Mutating a minibinder against a Methanococcus maripaludis nuclease domain

The surface this binder covers runs along a helix near the target's N-terminus and spills onto the neighboring loops, mixing small and hydrophobic side chains with scattered charges. The target is a PD(D/E)XK endonuclease domain-containing protein from Methanococcus maripaludis, and the binder is an 82-residue minibinder that meets it with two helices.

Target sequence: MVAINSKSVGNLGEAKVLCKFVELRIPVYVPFGDNEKADLVADFGGKLQRIQVKTSIKAEDGKMIFDLTSTLTKNKKYIRRKYEDGEIDYFALYNVTRDKIYLVPYSEPKTVMFIRYEQPKNRQSKKVHLEEDYLIDNVLGKIDENYVTINEFVNCTVDEVVA

Starting binder: GEEEEIIEEIFRGVEELIRRLFELLPAVVEQLRKPGADPGNPDADEENERLLKVFIKALKLLAEAIKDLEEIRRRARDDRHH

Folding the sequences together gives this model.
């Protein structure tokens, strides 16, 4: 967002996500002293996930747009980069106008993600990200329902070998 | 205009979330102190400490957001040539 200090918007988003995990009784941990890549860690059914929060303000034309890059100012230069494989497990996306949190698994380096809250009017690409598929409650409901506890010494010795 | 509306929307979000956190903290603490729970249980004590750290982090984030937003407001007033 152009005129607003992105730090304040980002801080609101991080706080929103932390509060949401507490409300859902999902164990959440704030990194102490050394986490450059993820804002928080959440325990999804026994598996710790590194989560980076991104926040957007606007909701226009049936969609929200999230900037997934990390941006730093160093030595009079802007450094923008994508998150790489192995740095994080999820993005948690907060939109201020809609007051909604989305949970998106990391799959590949990306700079942007669009999430639509209205269907497109035309025959558009089938790679449209619909809000319903990413709402945090919906995503977590699928993990809880179908997720096998990753206790590799007790539960996974049988299931992971067979699968 | 539009910038002022956005600033106020963020302020409302911050204020509402602070209020929500103050509602959540007592309920969480009361749940962990219920009669019949094992007083002094190390797992319950660790969960309390973890939750407190999370609440403190959330409040610090919101306090910083308020500070930044107030500075933006102050600069906007100064630009109007008092």
């Amino acid at each position: 967002m152009v005129a607003i200090n992105s730090k304040s918007v980002g801080n609101l988003g991080e706080a929103k996500v932390l509060c949401k995990f507490v409300e859902l009784r999902i164990p959440v941990y704030v990194p102490f002293g050394d986490n450059e890549k993820a804002d928080l860690v959440a325990d999804f059914g026994g598996k710790l996930q590194r989560i980076q929060v991104k926040t957007s303000i606007k909701a226009e034309d049936g969609k929200m747009i999230f900037d997934l890059t990390s941006t730093l100012t160093k030595n009079k230069k802007y450094i923008r980069r994508k998150y790489e494989d192995g740095e994080i497990d999820y993005f948690a996306l907060y939109n201020v106008t809609r007051d909604k949190i989305y949970l998106v698994p990391y799959s590949e380096p990306k700079t942007v993600m669009f999430i639509r809250y209205e269907q497109p009017k035309n025959r558009q690409s089938k790679k449209v990200h619909l809000e319903e598929d990413y709402l945090i409650d919906n995503v977590l409901g699928k993990i809880d329902e179908n997720y096998v506890t990753i206790n590799e010494f007790v539960n996974c010795t049988v299931d992971e070998v067979v699968a | 205009g539009e910038e002022e509306e956005i600033i106020e929307e963020i302020f409302r979000g911050v204020e509402e979330l602070i209020r929500r956190l103050f509602e959540l903290l007592p309920a969480v603490v009361e749940q962990l102190r219920k009669p019949g729970a094992d007083p002094g249980n190390p797992d319950a004590d660790e969960e309390n400490e973890r939750l407190l750290k999370v609440f403190i982090k959330a409040l610090k984030l919101l306090a910083e957001a308020i500070k930044d937003l107030e500075e933006i407001r102050r600069r906007a007033r100064d630009d109007r040539h008092h």

Every structure here is predicted, and every verdict on binding is computed from those structures, with nothing measured. Each mutant is built on the current lead, the best design so far, and compared with it. Mutated positions always belong to the binder.

Q: Binder E9 hydrogen-bonds to target T97, I10 touches target V9, and L24 meets target E23. How's binding affected by E to N at position 9, I to F at 10 and L to M at 24?

A: Negatively, with a large predicted loss. N9 keeps the hydrogen bond but leaves target V96, F10 shifts to target I4, S8 and L12, and M24 spreads to target C19 and V22. Binder L62 and A65 lose contacts, so the added bulk may unseat the second helix.

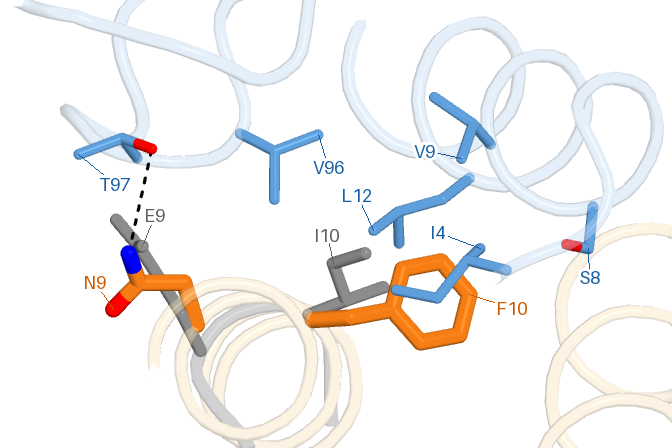
I10F and E9N near target V9, L12 and T97, with the old binder laid onto the new pose; old side chains are gray, new ones orange and target residues blue. Each close-up shows one of several predicted models, with close polar atoms joined by dashes; the description keeps to bonds found in a majority of the models.

Q: Binder L17 lies against target A15, K16 and C19, E3 grazes the target's N-terminus, and K53 has no steady partner. How do E to R at position 3, L to F at 17 and K to Q at 53 rate?

A: Very harmful, the prediction suggests. No reliable pose emerges, so there are no new contacts to read. A rigid ring may not fit where leucine does, but that is a guess.

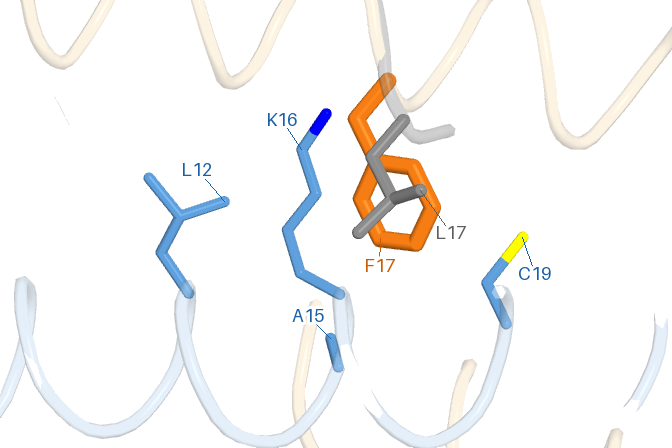
L17F beside target A15, K16 and C19, with the mutant laid onto the earlier design's pose.

Q: Binder E9 contacts target V96 and T97, G13 only brushes target L12, and E47 has no regular contact. True or false: E to L at position 9, G to R at 13 and E to F at 47 change binding very little.

A: False; predicted binding improves, and this becomes the current lead. R13 lies along target L12, forms a salt bridge with D99 and hydrogen-bonds to the backbone of V96 and T97. L9 rests on those same loop residues, and F47 meets target R25. Arginine plausibly fills room that glycine left empty, and favors a helix more, though all three mutations share the credit.

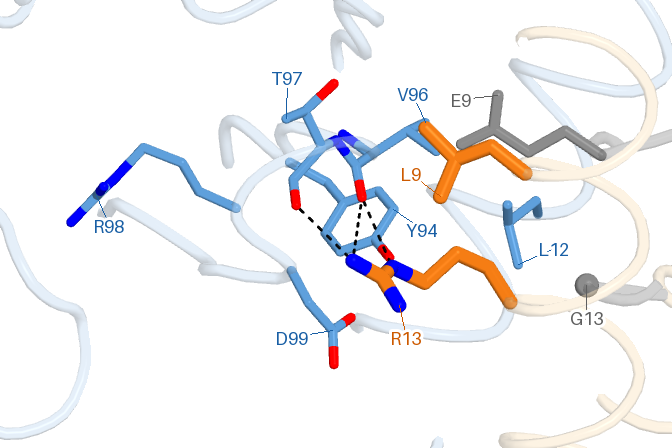
G13R and E9L with target L12, V96, T97 and D99.

Q: Binder R50 hydrogen-bonds to target Y29, L61 covers target N11, E14 and A15, and D79 skims the N-terminus. How's binding affected by R to W at position 50, L to Y at 61 and D to M at 79?

A: Predicted binding falls sharply. W50 stretches across target I26 through Y29, Y61 hydrogen-bonds to target E14, and M79 touches target M1. Yet binder L24 and L62 lose contacts, so the large rings may be propping the helices away.

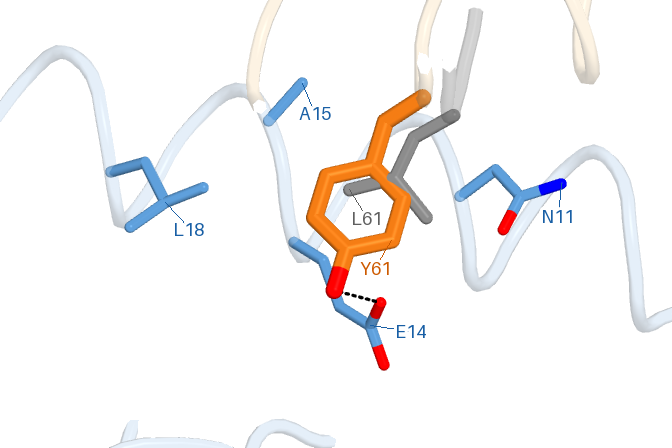
L61Y with target N11, E14, A15 and L18.

Q: Binder R13 pairs with target D99, E64 hydrogen-bonds to target N11, and L69 touches target S8. How would you rate R to Y at position 13, E to K at 64 and L to F at 69?

A: Strongly harmful, as modelled. Y13 keeps the backbone hydrogen bond to target V96 but loses the one to T97, along with the salt bridge. K64 touches target N11 without bonding, and F69 extends to target I4 and V9. The lost polar pairings are a likely cost.

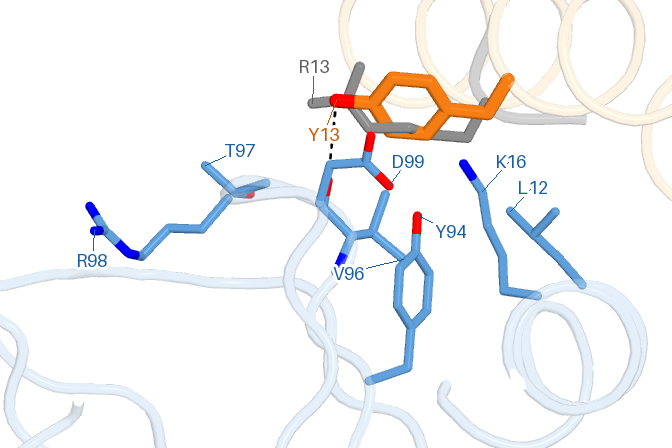
R13Y with target L12, V96, T97 and D99.

Q: Binder V14 sits against target L12, A27 grazes target V158, and R50 bonds to target Y29. True or false: V to K at position 14, A to V at 27 and R to M at 50 make little difference.

A: False; computed binding deteriorates badly. K14 hydrogen-bonds to target S8, V27 reaches target T157 and V158, and M50 trades target Y29 for P27 and V28. Binder I10, L62 and L69 all lose contacts, perhaps because a long, charged lysine disturbs the packing around target L12.

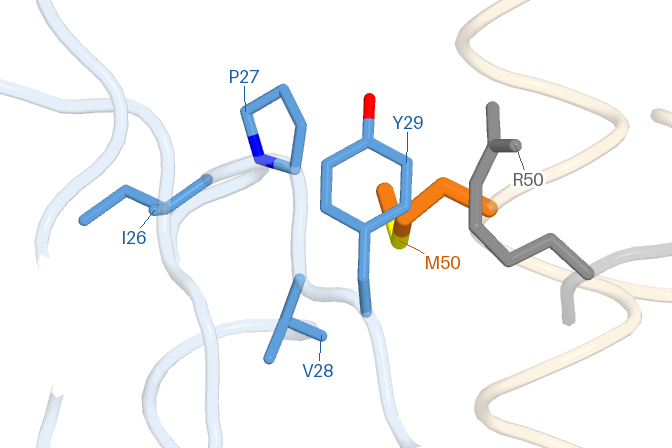
R50M with target P27, V28 and Y29.

Q: Binder A27 is near target V158, F47 touches target R25, and L51 touches target V22. What happens to binding with A to Y at position 27, F to H at 47 and L to R at 51?

A: Not much, by prediction, and the current lead stays. H47 and R51 have no steady contacts, while Y27 hydrogen-bonds to target R25. Either the tyrosine compensates or this edge of the interface is forgiving.

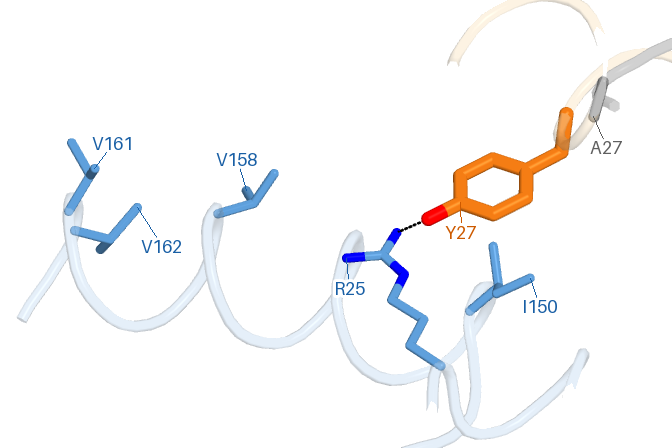
A27Y with target R25, I150 and V158.

Q: Binder F47 meets target R25, L61 covers target N11, E14 and A15, and A65 faces target S8. What rating do F to L at position 47, L to V at 61 and A to G at 65 earn?

A: Harmful, most likely, in the model. L47 disengages, V61 slips to target N11 and L12, and G65 hardly reaches target S8. Smaller side chains probably leave gaps, and valine and glycine are also poorer helix formers.

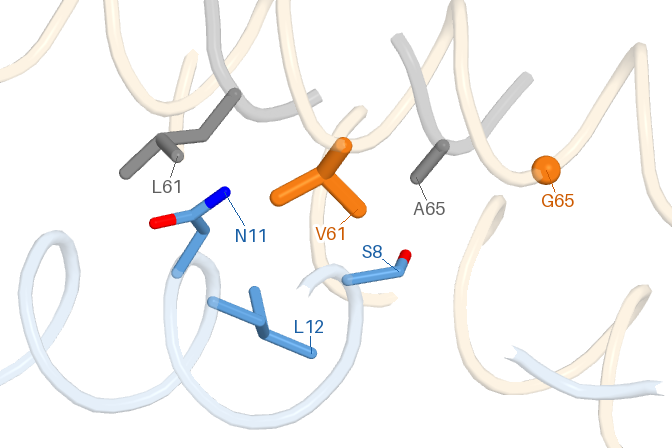
L61V and A65G near target S8, N11 and L12, with the old binder laid onto the new pose.

Q: Binder L62 nestles against target L12 and A15, and E64 bonds to target N11. True or false: L to N at position 62 and E to H at 64 leave binding much as it is.

A: False; binding is predicted to weaken. N62 loses its hold on the target, and H64 gives up the hydrogen bond and just skims target S8. A short polar amide seems a poor match for that hydrophobic patch.

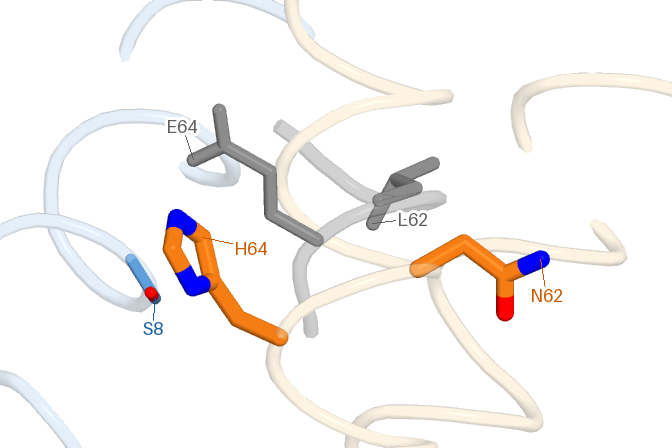
L62N and E64H near target S8, with the old binder laid onto the new pose.

Q: Binder E2 forms a salt bridge with target K58, K57 lies over target L18 and V30, and A65 faces target S8. How's binding affected by E to K at position 2, K to Y at 57 and A to K at 65?

A: Very negatively, the model says. K2 loses the salt bridge, Y57 keeps the lysine's partners, and K65 turns to target N11. Binder L69 also leaves target S8, hinting that position 65 has little room for a long side chain.

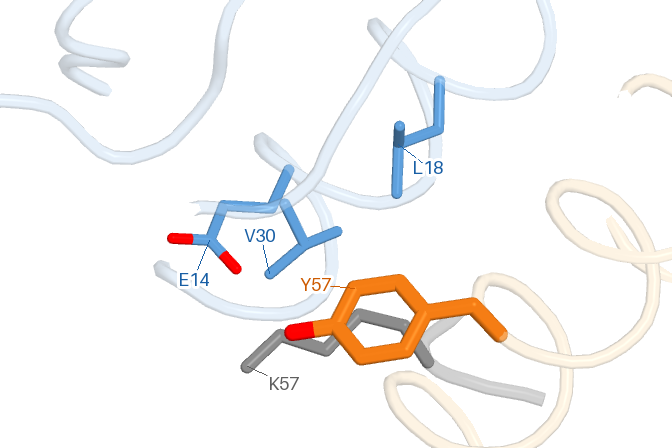
K57Y with target E14, L18 and V30.

Q: Binder R20 makes a salt bridge with target E23, and L51 touches target V22. How do R to E at position 20 and L to M at 51 rate?

A: Beneficial, most likely: predicted binding improves, and this mutant becomes the current lead. E20 pairs with target K16 and touches C19, despite the like charge of E23 nearby. M51 spans target V22 and R25. Binder A27 and V28 gain target I150, and E30 gains target V154, so a small shift may seat the end of the first helix better. Neither mutation is tested alone.

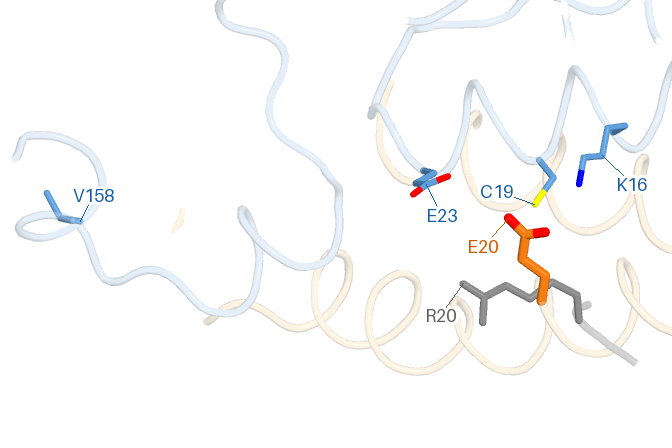
R20E with target K16, C19 and E23.

Q: Binder V28 touches target I150, K57 touches target L18, and I72 touches target N5. True or false: V to K at position 28, K to R at 57 and I to Q at 72 hardly alter binding.

A: False; the predicted decline is large. R57 gains a salt bridge with target E14, and Q72 hydrogen-bonds to target N5 and S8. But K28 leaves target I150, and binder E20 loses target K16 and C19. The new polar bonds apparently cannot make up for a loosened first helix.

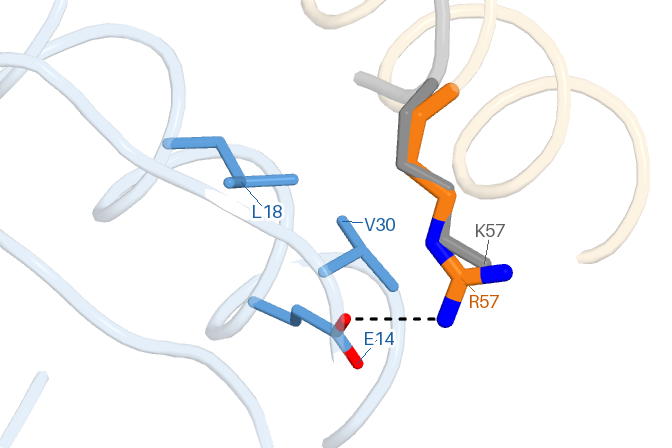
K57R with target E14, L18 and V30.

Q: Binder A44 has no steady partner, and I72 rests on target N5. How's binding affected by A to Y at position 44 and I to Q at 72?

A: It isn't, really, as far as the prediction goes, so the current lead stays. Y44 remains off the target, while Q72 touches target I4 and hydrogen-bonds to S8. Glutamine seems tolerated here, pointing suspicion for the previous loss toward positions 28 and 57.

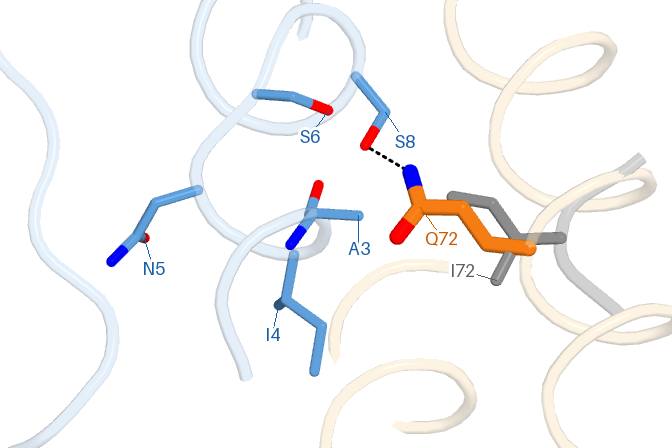
I72Q with target I4, N5 and S8.

Q: Binder I6 sits between target I4 and I57, V28 touches target I150, and D79 is free. How would you rate I to Y at position 6, V to K at 28 and D to R at 79?

A: Harmful, by the computed result. Y6 swaps target I4 for K58, R79 stays free, and K28 again abandons target I150. Binder E20 loses its salt bridge with both K28 mutants, suggesting that valine helps hold this stretch in place.

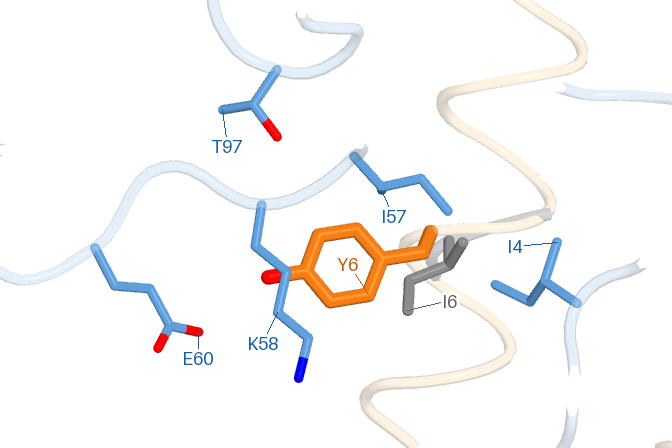
I6Y with target I4, I57 and K58.

Q: Binder N48 has no regular contact, L69 touches target S8, and I72 touches target N5. True or false: N to L at position 48, L to V at 69 and I to Q at 72 change binding very little.

A: False; modelled binding drops steeply. L48 finds no partner, V69 scarcely reaches target S8, and Q72 stays by target N5. Binder Q31 and F47 both lose target R25. Since Q72 is tolerated with Y44, the other two mutations are likelier causes, though the contacts don't fully explain so large a drop.

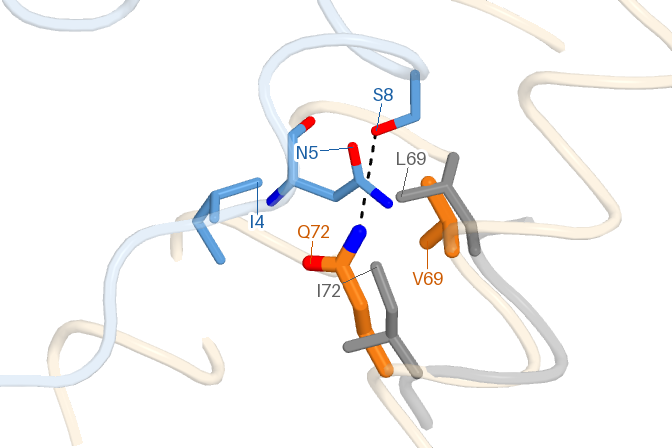
I72Q and L69V with target I4, N5 and S8.

Q: Binder L17 lies against target A15, K16 and C19, while E3 grazes the N-terminus and E64 grazes target N11. How's binding affected by E to N at position 3, L to K at 17 and E to R at 64?

A: Negatively, by a wide predicted margin. N3 bonds to the backbone of target V2, and R64 stays marginal. K17 leaves target A15 and pairs with E23, while binder E20 loses target K16 and C19. This central spot seems to prefer leucine to either a charge or a ring, though both mutants also change position 3.

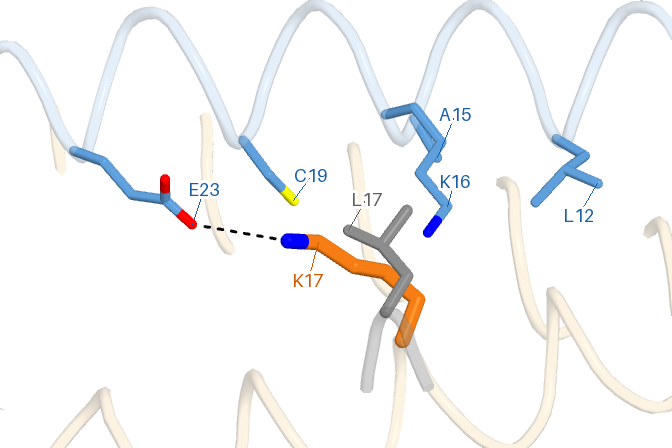
L17K with target A15, K16, C19 and E23.

Q: Binder V14 and L62 both touch target L12, with L62 also on A15, and E30 meets target V154. How do V to H at position 14, E to M at 30 and L to I at 62 rate?

A: Very harmful, in the model. H14 keeps target L12, but M30 disengages and I62 only brushes target A15. With even leucine's isomer losing contact, shape probably matters here as well as hydrophobicity.

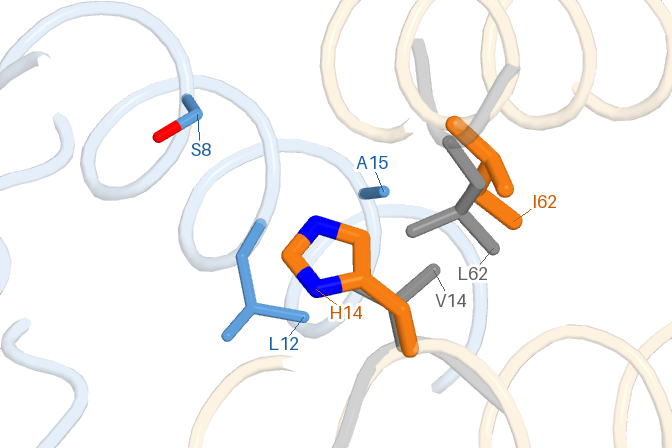
L62I and V14H near target S8, L12 and A15, with the old binder laid onto the new pose.

The best design overall carries E to L at position 9, G to R at 13, R to E at 20, E to F at 47 and L to M at 51. Its modelled interface is confident, and it is predicted to bind better than the start.

Final binder: GEEEEIIELIFRRVEELIRELFELLPAVVEQLRKPGADPGNPDADEFNERMLKVFIKALKLLAEAIKDLEEIRRRARDDRHH

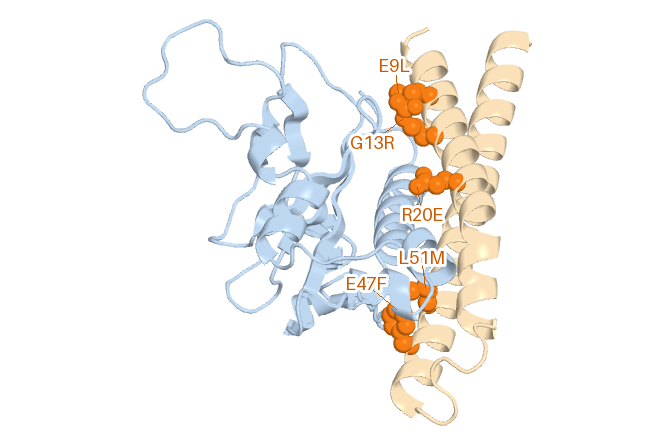
The final complex, with the target pale blue, the binder pale orange and the side chains that differ from the start as orange spheres.

The predictions favor snug aliphatic side chains along the target's helix from S8 to C19: binder I10, V14, L17 and L21 on one side, and L61, L62, A65 and L69 on the other. Around that core, they favor arginine at binder position 13 for target D99 and the V96 and T97 backbone, with leucine beside it at 9. They also favor glutamate at 20 for target K16, together with methionine at 51, and valine at 28 for target I150. Binder positions 44, 47, 51 and 72 look more flexible.

What the predictions discourage is putting rings, charges or shorter side chains into the core, or lysine at binder position 28, although these hints all come from combined mutations. On this surface, a new hydrogen bond or salt bridge is seldom expected to pay if the existing packing slips to make room for it.